# Helix by Helix Against a *Penicillium* Transposable Element

The target was a transposable element protein from *Penicillium*, and the sequence shown may be one domain of it.

Target sequence: MKLILSHHHHTSITMPSTQLTQVPQSVLDLSGDLEELVYTKAAIGIYDRTMLAIVNPTTTPMELNLHHGSWLQAKSKVASLHRSIVADFNRLPRQMKRTFVRANRLTLSEHGFRPSADNLEITRPGSRRAIALL

Starting binder, a minibinder of 77 residues: MTEEEREEIDAEFRAAWQELNAAVIRFFAVGRRLRQASRNGSDSDEVRRLRAEVRRAFDDVLVKQARIISVHRRRNQ

Predicted starting complex, target first:
Amino acid sequence: MKLILSHHHHTSITMPSTQLTQVPQSVLDLSGDLEELVYTKAAIGIYDRTMLAIVNPTTTPMELNLHHGSWLQAKSKVASLHRSIVADFNRLPRQMKRTFVRANRLTLSEHGFRPSADNLEITRPGSRRAIALL
Amino acid sequence: MTEEEREEIDAEFRAAWQELNAAVIRFFAVGRRLRQASRNGSDSDEVRRLRAEVRRAFDDVLVKQARIISVHRRRNQ
């Protein structure tokens, strides 16, 4: 039996410990937040692609408002999740921080998070620290 | 196309917008429930059930997207 849903549908979010056993709560919190971020950004992409496909000079302001409201909710959710992910990461045990970053470096990078050289910190997209480290 | 047919497809287009927005709102609501269950240490069966619900809610968003694009194509030609 294949438990690929956690890996395939979550854009390769990888648990840092042994498979499916003895995962600390702080890792579950972080993984859940990152998973929700991935799904939330997928919904934003749906709105963007729908907008590109159907917006034209005759699209009414009412039609734009219906789409725009849900788009704004999704964007606000992303900002909140960025903060929660950093907070959840900071609560990980030291060794779990390193293990999590090594296991998920590509996913973190794809979503704008930048791990420190020692893998003990991450910075969220667009933060002042991320800009200064570049 | 007749005036009556145009009015019907315009109404269908507006309804498809409303359905897409509603589906996204439901998806976010289910996502919040999953996150809360995970953070509250809910048992693995409840978390698994909520993950399936999140997936179904996202699939519904995709259905609504396909519908509005289809209506849009008919609306324009």

The structures and the effects of every mutation were computed, the effects from scores of the modelled interface; none was measured at the bench.

## Around the target's E35 and E36

Round 1 combined R32H + R51K. In the starting design, R32 on the binder's first helix only grazed the target's E36 and K77, while R51 on the second helix formed a salt bridge with the target's E35. By the model's reckoning, the R32H + R51K variant was as good a binder as the working design, which therefore stayed unchanged. H32 still skimmed E36, and K51 came only lightly near E35. Lysine keeps the positive charge of arginine, which may be why the exchange at 51 was tolerated.

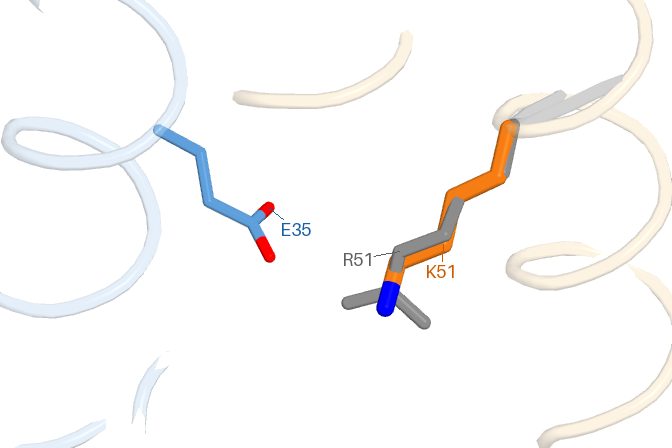
Close-up of R51K, the old binder laid onto the new pose, with the old side chain in gray, the new one in orange and the target's E35 in blue. Throughout, dashed lines are the polar contacts of just the one model drawn; a bond that most other predictions lack is treated as absent in the text.

Round 2 tested Q36E, also on helix 1. The binder's Q36 had no lasting contact with the target. It would seem that Q36E left predicted affinity for the target where it was, and the mutation was not carried forward. E36 of the binder likewise made no steady contact, although the binder's W17, some distance away, now also rested against the target's Y47. A side chain that does not engage the target probably has little direct influence on binding, even when its charge changes.

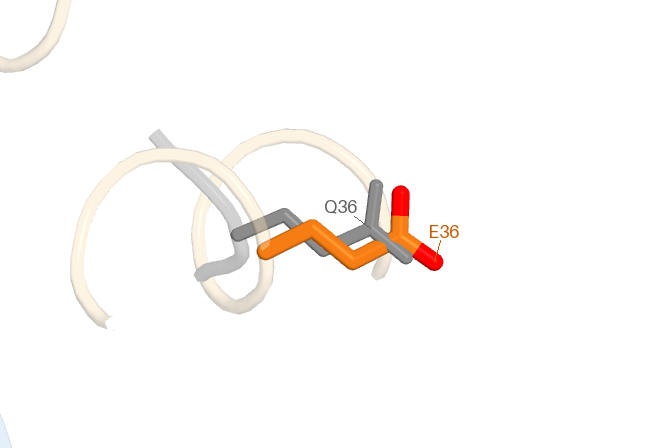
Close-up of Q36E, where no target residue is close enough to be drawn.

## The I46 and I54 surface, and the acidic end at D29 and D33

Round 3 moved to helix 2 with Q65F + I68V. Q65 lay against the target's I46 and hydrogen-bonded to its T50; I68 sat against I54. Of the two, the working design and the Q65F + I68V variant, the better predicted binder of the target was the working design, so it was kept. The model did not settle on a reliable placement for the variant, so its new contacts cannot be read. Phenylalanine cannot replace glutamine's hydrogen bond to T50, which may have contributed, but the shortening at 68 came at the same time and neither change can be blamed alone.

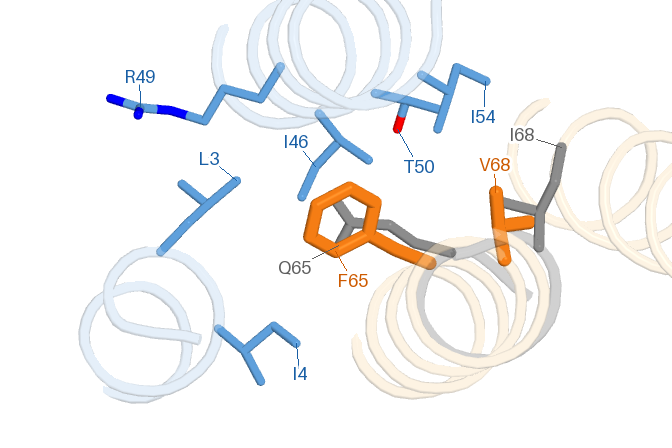
Close-up of Q65F and I68V, with the target's I46, R49, T50 and I54 among the residues drawn.

Round 4 paired R14Y + R39K on helix 1. R14 just reached the target's E63. R39, near the other end of the helix, lay along D29 and formed salt bridges with D33 and D88, with the target's like-charged R91 close by. The thing to know about R14Y + R39K is that it was predicted to leave the interaction with the target alone; the working design stood. Y14 rested on E63 and hydrogen-bonded to it. K39 kept its contact with D29 and its salt bridge with D33, and its backbone hydrogen-bonded to Q25. The retained positive charge at 39 probably suited this acidic patch.

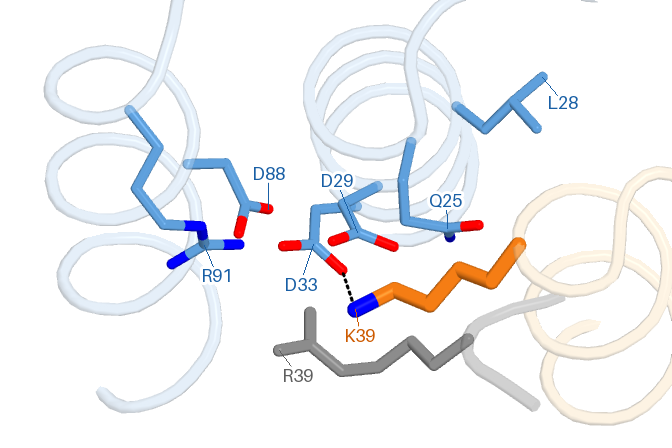
Close-up of R39K, with the target's Q25, L28, D29, D33, D88 and R91 drawn.

Round 5 combined R32L + S38N. R32 made only its light approach to the target's E36 and K77, and S38, close to the end of helix 1, held Q25 through a backbone hydrogen bond. Next to the working design, the R32L + S38N variant was predicted to bind the target worse, and it was set aside. No dependable pose emerged for either new side chain. The earlier contacts do not explain the loss, since R32 had little to give up and asparagine is polar, as serine is.

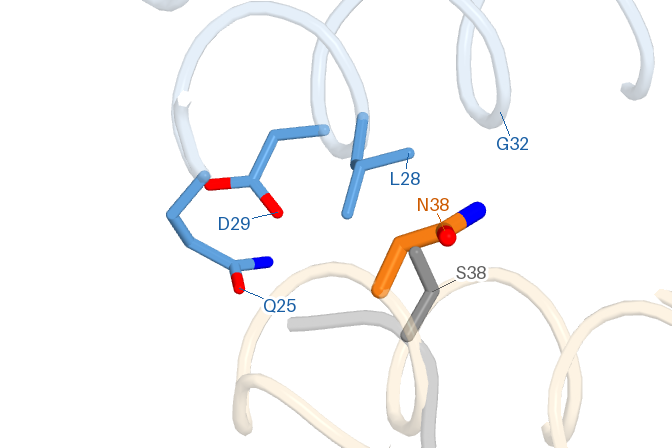
Close-up of S38N, with the target's Q25, L28, D29 and G32 drawn.

## The middle of helix 1, from W17 to L34

Round 6 was a single mutation, W17F. W17 sat among the target's M51, I54, E63, L66 and H67, a largely nonpolar surface. It seems that the W17F variant was expected to bind the target about as strongly as the working design, which was retained. F17 still lay against I54, E63 and H67, but no longer reached M51 or L66. Phenylalanine is smaller than tryptophan yet remains aromatic and nonpolar, and that may have been enough here.

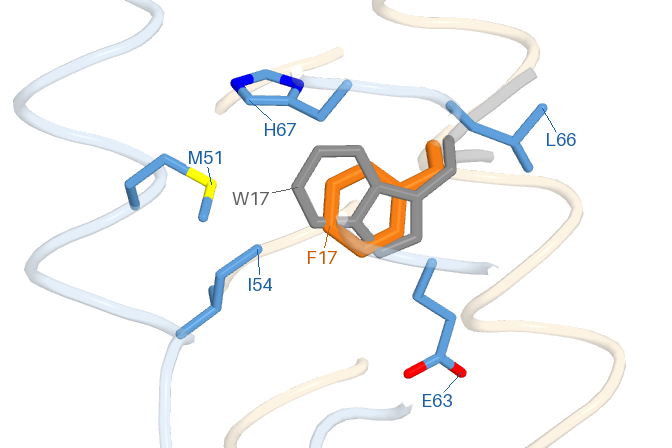
Close-up of W17F, with the target's M51, I54, E63, L66 and H67 drawn.

Round 7 introduced L34Y, further along the same helix. L34 had no lasting contact with the target, though the target's G32, E35 and E36 were nearby. By the model's reckoning, the L34Y variant was a weaker binder than the working design, and the leucine stayed. The variant's placement was too uncertain for new contacts to be assigned. Tyrosine is considerably larger than leucine, and its bulk may have been hard to accommodate; the contacts themselves offer no explanation.

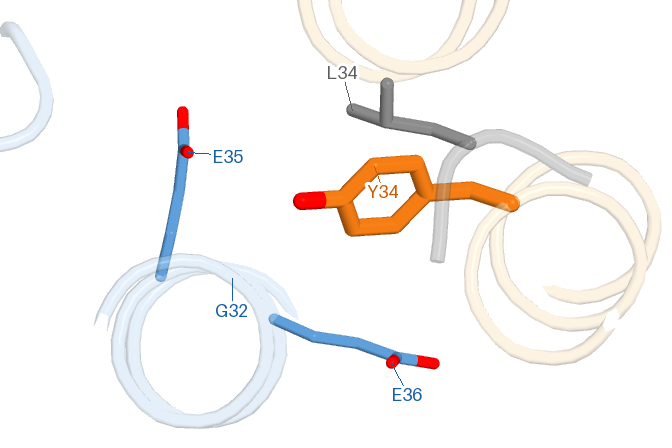
Close-up of L34Y, with the target's G32, E35 and E36 drawn.

Round 8 joined F27W + Q65H, one mutation on each helix. F27 rested against the target's Y39 and A43, and Q65 had its contact with I46 and hydrogen bond to T50. It would seem that F27W + Q65H left predicted affinity for the target lower, so neither mutation was carried forward. Again the model could not place the variant with confidence. The larger tryptophan may have fitted poorly beside Y39 and A43, but the share owed to histidine cannot be separated out.

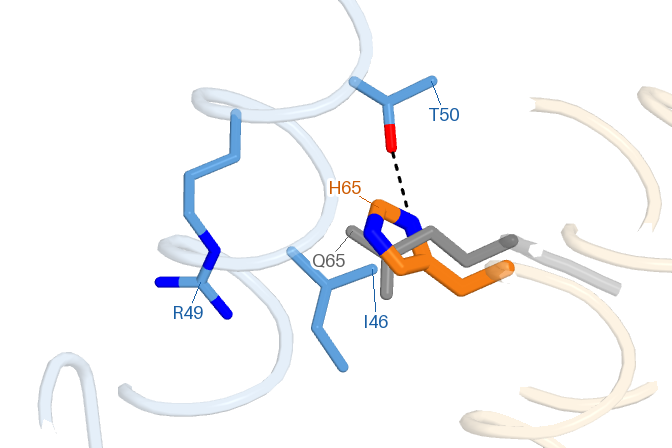
Close-up of Q65H, with the target's I46, R49 and T50 drawn.

## D29 and D33 again, and the stretch from E63 to H67

Round 9 returned to the acidic end with R39M alone. In the working design, R39 still lay along the target's D29 and bridged to D33 and D88, with R91 nearby. Of the two, the working design and the R39M variant, the better predicted binder of the target was the working design, and R39 remained. No trustworthy interface was modelled for M39. A likely reason is that methionine puts a sizeable, uncharged side chain among acidic residues and cannot answer their charge.

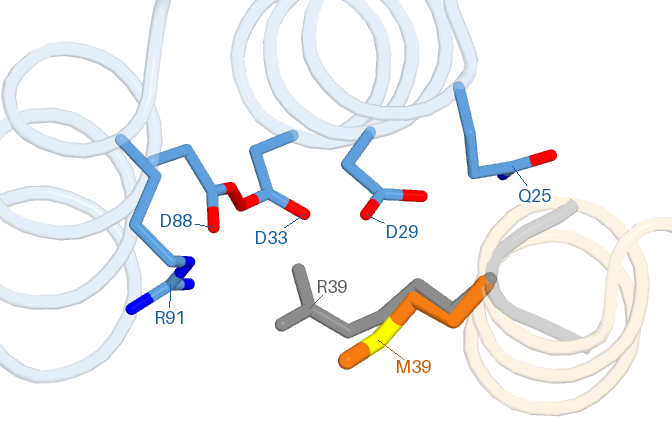
Close-up of R39M, the variant laid onto the earlier design's pose, with the target's Q25, D29, D33, D88 and R91 drawn.

Round 10 tried W17Y, at the position lying against the target's M51, I54, E63, L66 and H67. The thing to know about W17Y is that it was predicted to leave the interaction with the target alone, and W17 was kept. Y17 rested on L66 and H67 and hydrogen-bonded to H67, both to its side chain and to its backbone. Elsewhere, the binder's R35 came to lie against G32, while R39 lost its salt bridge with D88 and its proximity to R91. Tyrosine is aromatic and also polar, so its new hydrogen bonds may have offset the lost contacts.

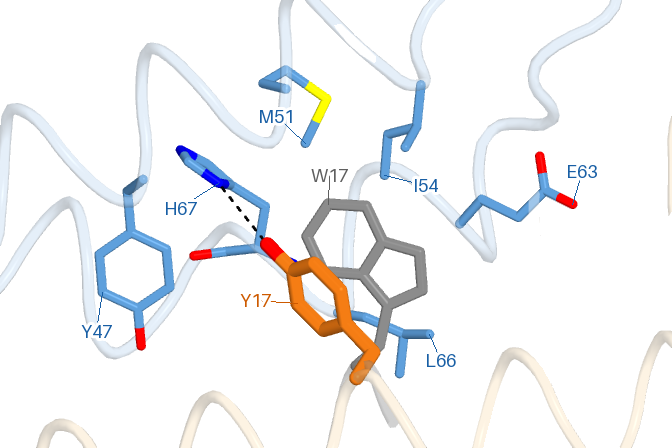
Close-up of W17Y, with the target's Y47, M51, I54, E63, L66 and H67 drawn.

Round 11 applied F13K + W17R to the same face of helix 1. F13 lay against the target's I54 and E63, next to the broader surface covered by W17. Next to the working design, the F13K + W17R variant was predicted to bind the target worse, and both aromatic residues were retained. The model gave no firm position for K13 or R17. Two charged side chains probably suited the nonpolar surface around I54 and L66 poorly, even with the acidic E63 nearby, though the effects of the two mutations cannot be divided.

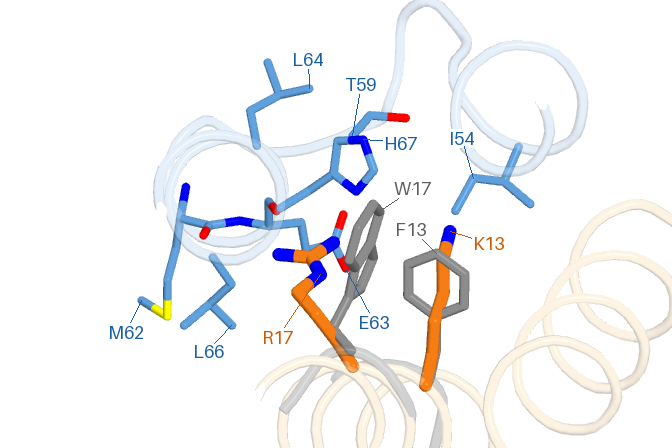
Close-up of W17R and F13K, the variant laid onto the earlier design's pose, with the target's I54, M62, E63, L66 and H67 among the residues drawn.

Round 12 combined R32Y + R39Y. R32 skimmed the target's E36 and K77; R39 held its place beside D29, D33 and D88. It seems that the R32Y + R39Y variant was expected to bind the target less strongly than the working design, which again stood. The new tyrosines could not be placed reliably. The pair removed two positive charges from an acidic region and added bulky, uncharged side chains, a plausible source of the loss, but one that cannot be assigned to either position.

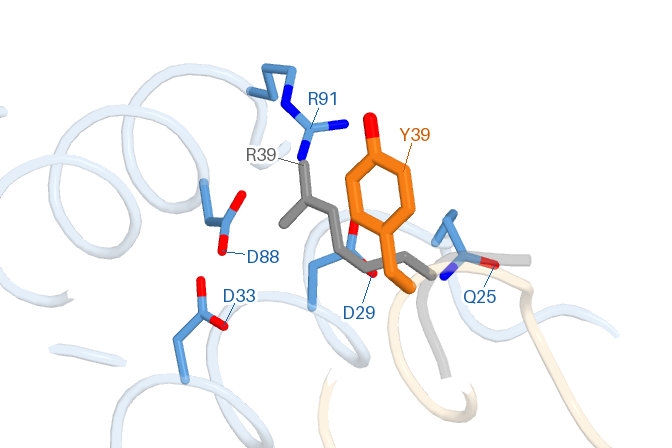
Close-up of R39Y, with the target's Q25, D29, D33, D88 and R91 drawn.

## From Q25 to I54

Round 13 paired S38I + R55D. S38 contributed a backbone hydrogen bond to the target's Q25, and R55, on helix 2, only brushed L5. By the model's reckoning, the S38I + R55D variant was a far stronger binder than the working design, and it became the new working design. I38 now rested against S31, G32 and E35, while D55 came only lightly near Y39. R35 gained contact with G32, and R39 lost both its salt bridge with D88 and its closeness to R91. Isoleucine's larger nonpolar side chain probably helped cover this surface, though R55D arrived with it and the gain cannot be credited to one mutation.

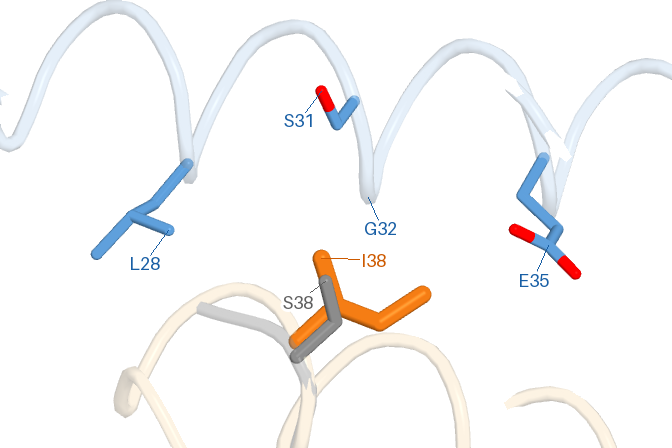
Close-up of S38I, the old binder laid onto the new pose, with the target's L28, S31, G32 and E35 drawn.

Round 14 placed L62E + H72E on helix 2 of that design. L62 lay against the target's I46, and H72, towards the end of the helix, against I54. It would seem that L62E + H72E left predicted affinity for the target much higher, and both mutations were carried forward. E62 merely skimmed I46, whereas E72 kept its contact with I54 and added a hydrogen bond to N56. On helix 1, F13 reached L66 and L20 reached Y47, but D10 came near the like-charged E63. The new polar contact with N56 may have helped; the pair was not separated, so the size of its share is unknown.

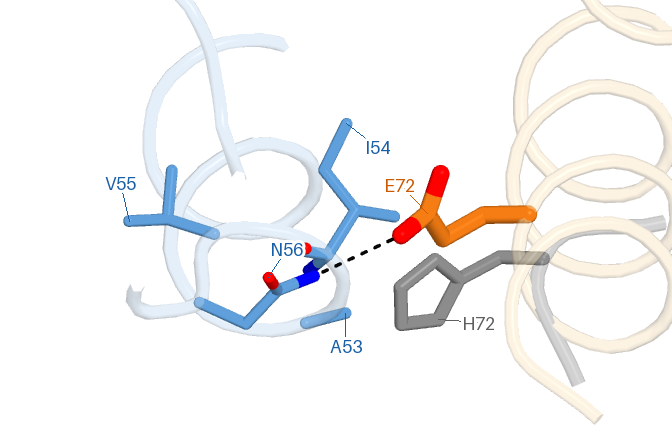
Close-up of H72E, with the target's A53, I54, V55 and N56 drawn.

## The A43 patch and the charged rim

Round 15 made one change, F28L, on helix 1. F28 lay against the target's T40, A43 and A74. Of the two, the working design and the F28L variant, the better predicted binder of the target was the variant, by a plain margin, and it became the working design. L28 touched only A43 firmly. Around it, L20 gained contact with I46, and F27 shifted from A43 to A42. The smaller leucine may have given its neighbors room to settle, which would fit a gain despite the contacts lost at 28 itself.

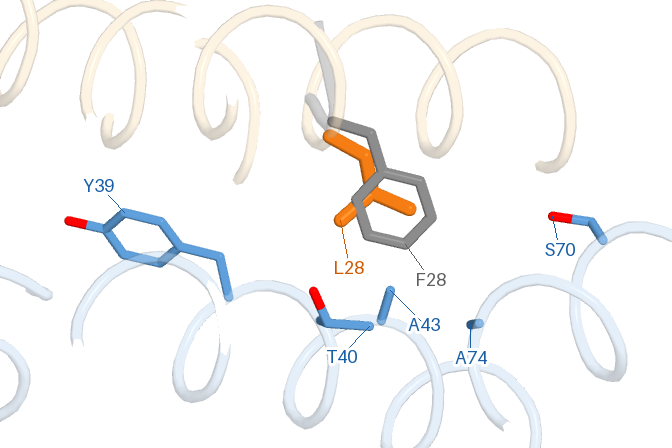
Close-up of F28L, with the target's Y39, T40, A43, S70 and A74 drawn.

Round 16 combined R35K + F58Q. R35 lay against the target's G32 and E36 and formed salt bridges with D33 and E36; F58, on helix 2, rested on A42 and I46. The thing to know about R35K + F58Q is that it was predicted to leave the interaction with the target alone, so it was not adopted. K35 preserved those contacts and salt bridges but came near the like-charged K77. Q58 only grazed S6, H9 and A42. Q65 gained contact with T50, while L20 lost I46 and R39 lost its salt bridge with D33. The kept charge at 35 probably helped to hold binding level.

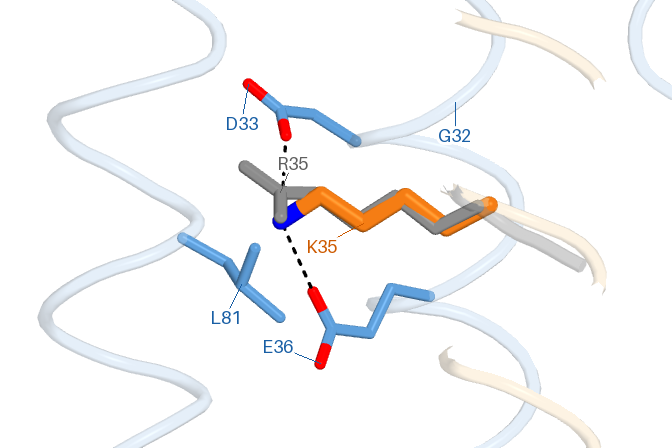
Close-up of R35K, with the target's G32, D33, E36 and L81 drawn.

Round 17 tested R39G + V63L. R39 now had a backbone hydrogen bond to the target's Q25, contact with D29 and salt bridges with D29 and D33; V63 touched nothing steadily. Next to the working design, the R39G + V63L variant was predicted to bind the target equally well, and the working design was kept. G39 retained only the backbone hydrogen bond, and L63 remained without steady contact. R35 exchanged its salt bridge with E36 for one with D29, which may have partly made up for the lost charge. F27 lost A42, I38 lost E35, and R32 came near the like-charged K77.

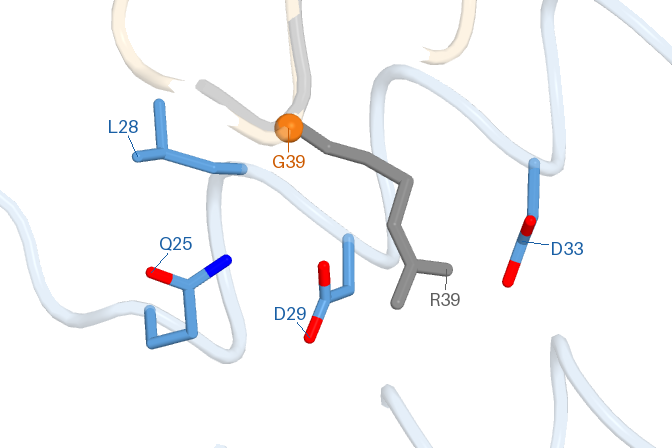
Close-up of R39G, with the target's Q25, L28, D29 and D33 drawn.

The overall best was the design reached in round 15, carrying S38I, R55D, L62E, H72E and F28L. It was predicted to bind far better than the starting design.

Final binder: MTEEEREEIDAEFRAAWQELNAAVIRFLAVGRRLRQAIRNGSDSDEVRRLRAEVDRAFDDVEVKQARIISVERRRNQ

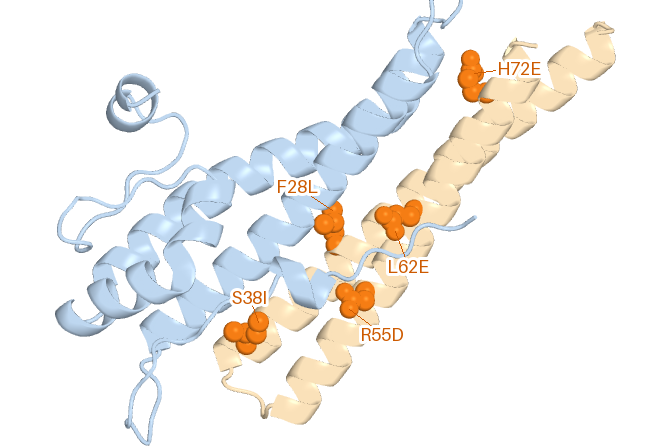
The whole final complex, with the target in pale blue, the binder in pale orange and the side chains that differ from the start as orange spheres.

## What this target wants from a binder

The predictions favor an aromatic residue at 17, against the target's I54, L66 and H67. Tryptophan, phenylalanine and tyrosine were all predicted to serve, whereas arginine, tested together with F13K, was not. Around it, F13, N21 and V24 kept their main contacts throughout the improvements but were not tested singly, and N21 and V24 were never changed.

At the acidic end, the predictions favor positive charge at 35, facing D33 and E36, and at 51, facing E35; lysine was tolerated at both, though only alongside other mutations. Position 39 is subtler. Arginine suits D29 and D33, and lysine and glycine held level in combined changes, but methionine alone was predicted to be worse, as was tyrosine paired with R32Y. Large uncharged side chains are best avoided there.

Leucine at 28, beside A43, has the clearest support, because F28L was tested alone. Isoleucine at 38 and glutamate at 72 are promising, with new contacts to G32 and N56 respectively, but each came with a partner whose share is unknown. The predictions also favor leaving L34 free of tyrosine's bulk, and keeping Q65 near I46 and T50, with the caution that both replacements at 65 were tested in pairs.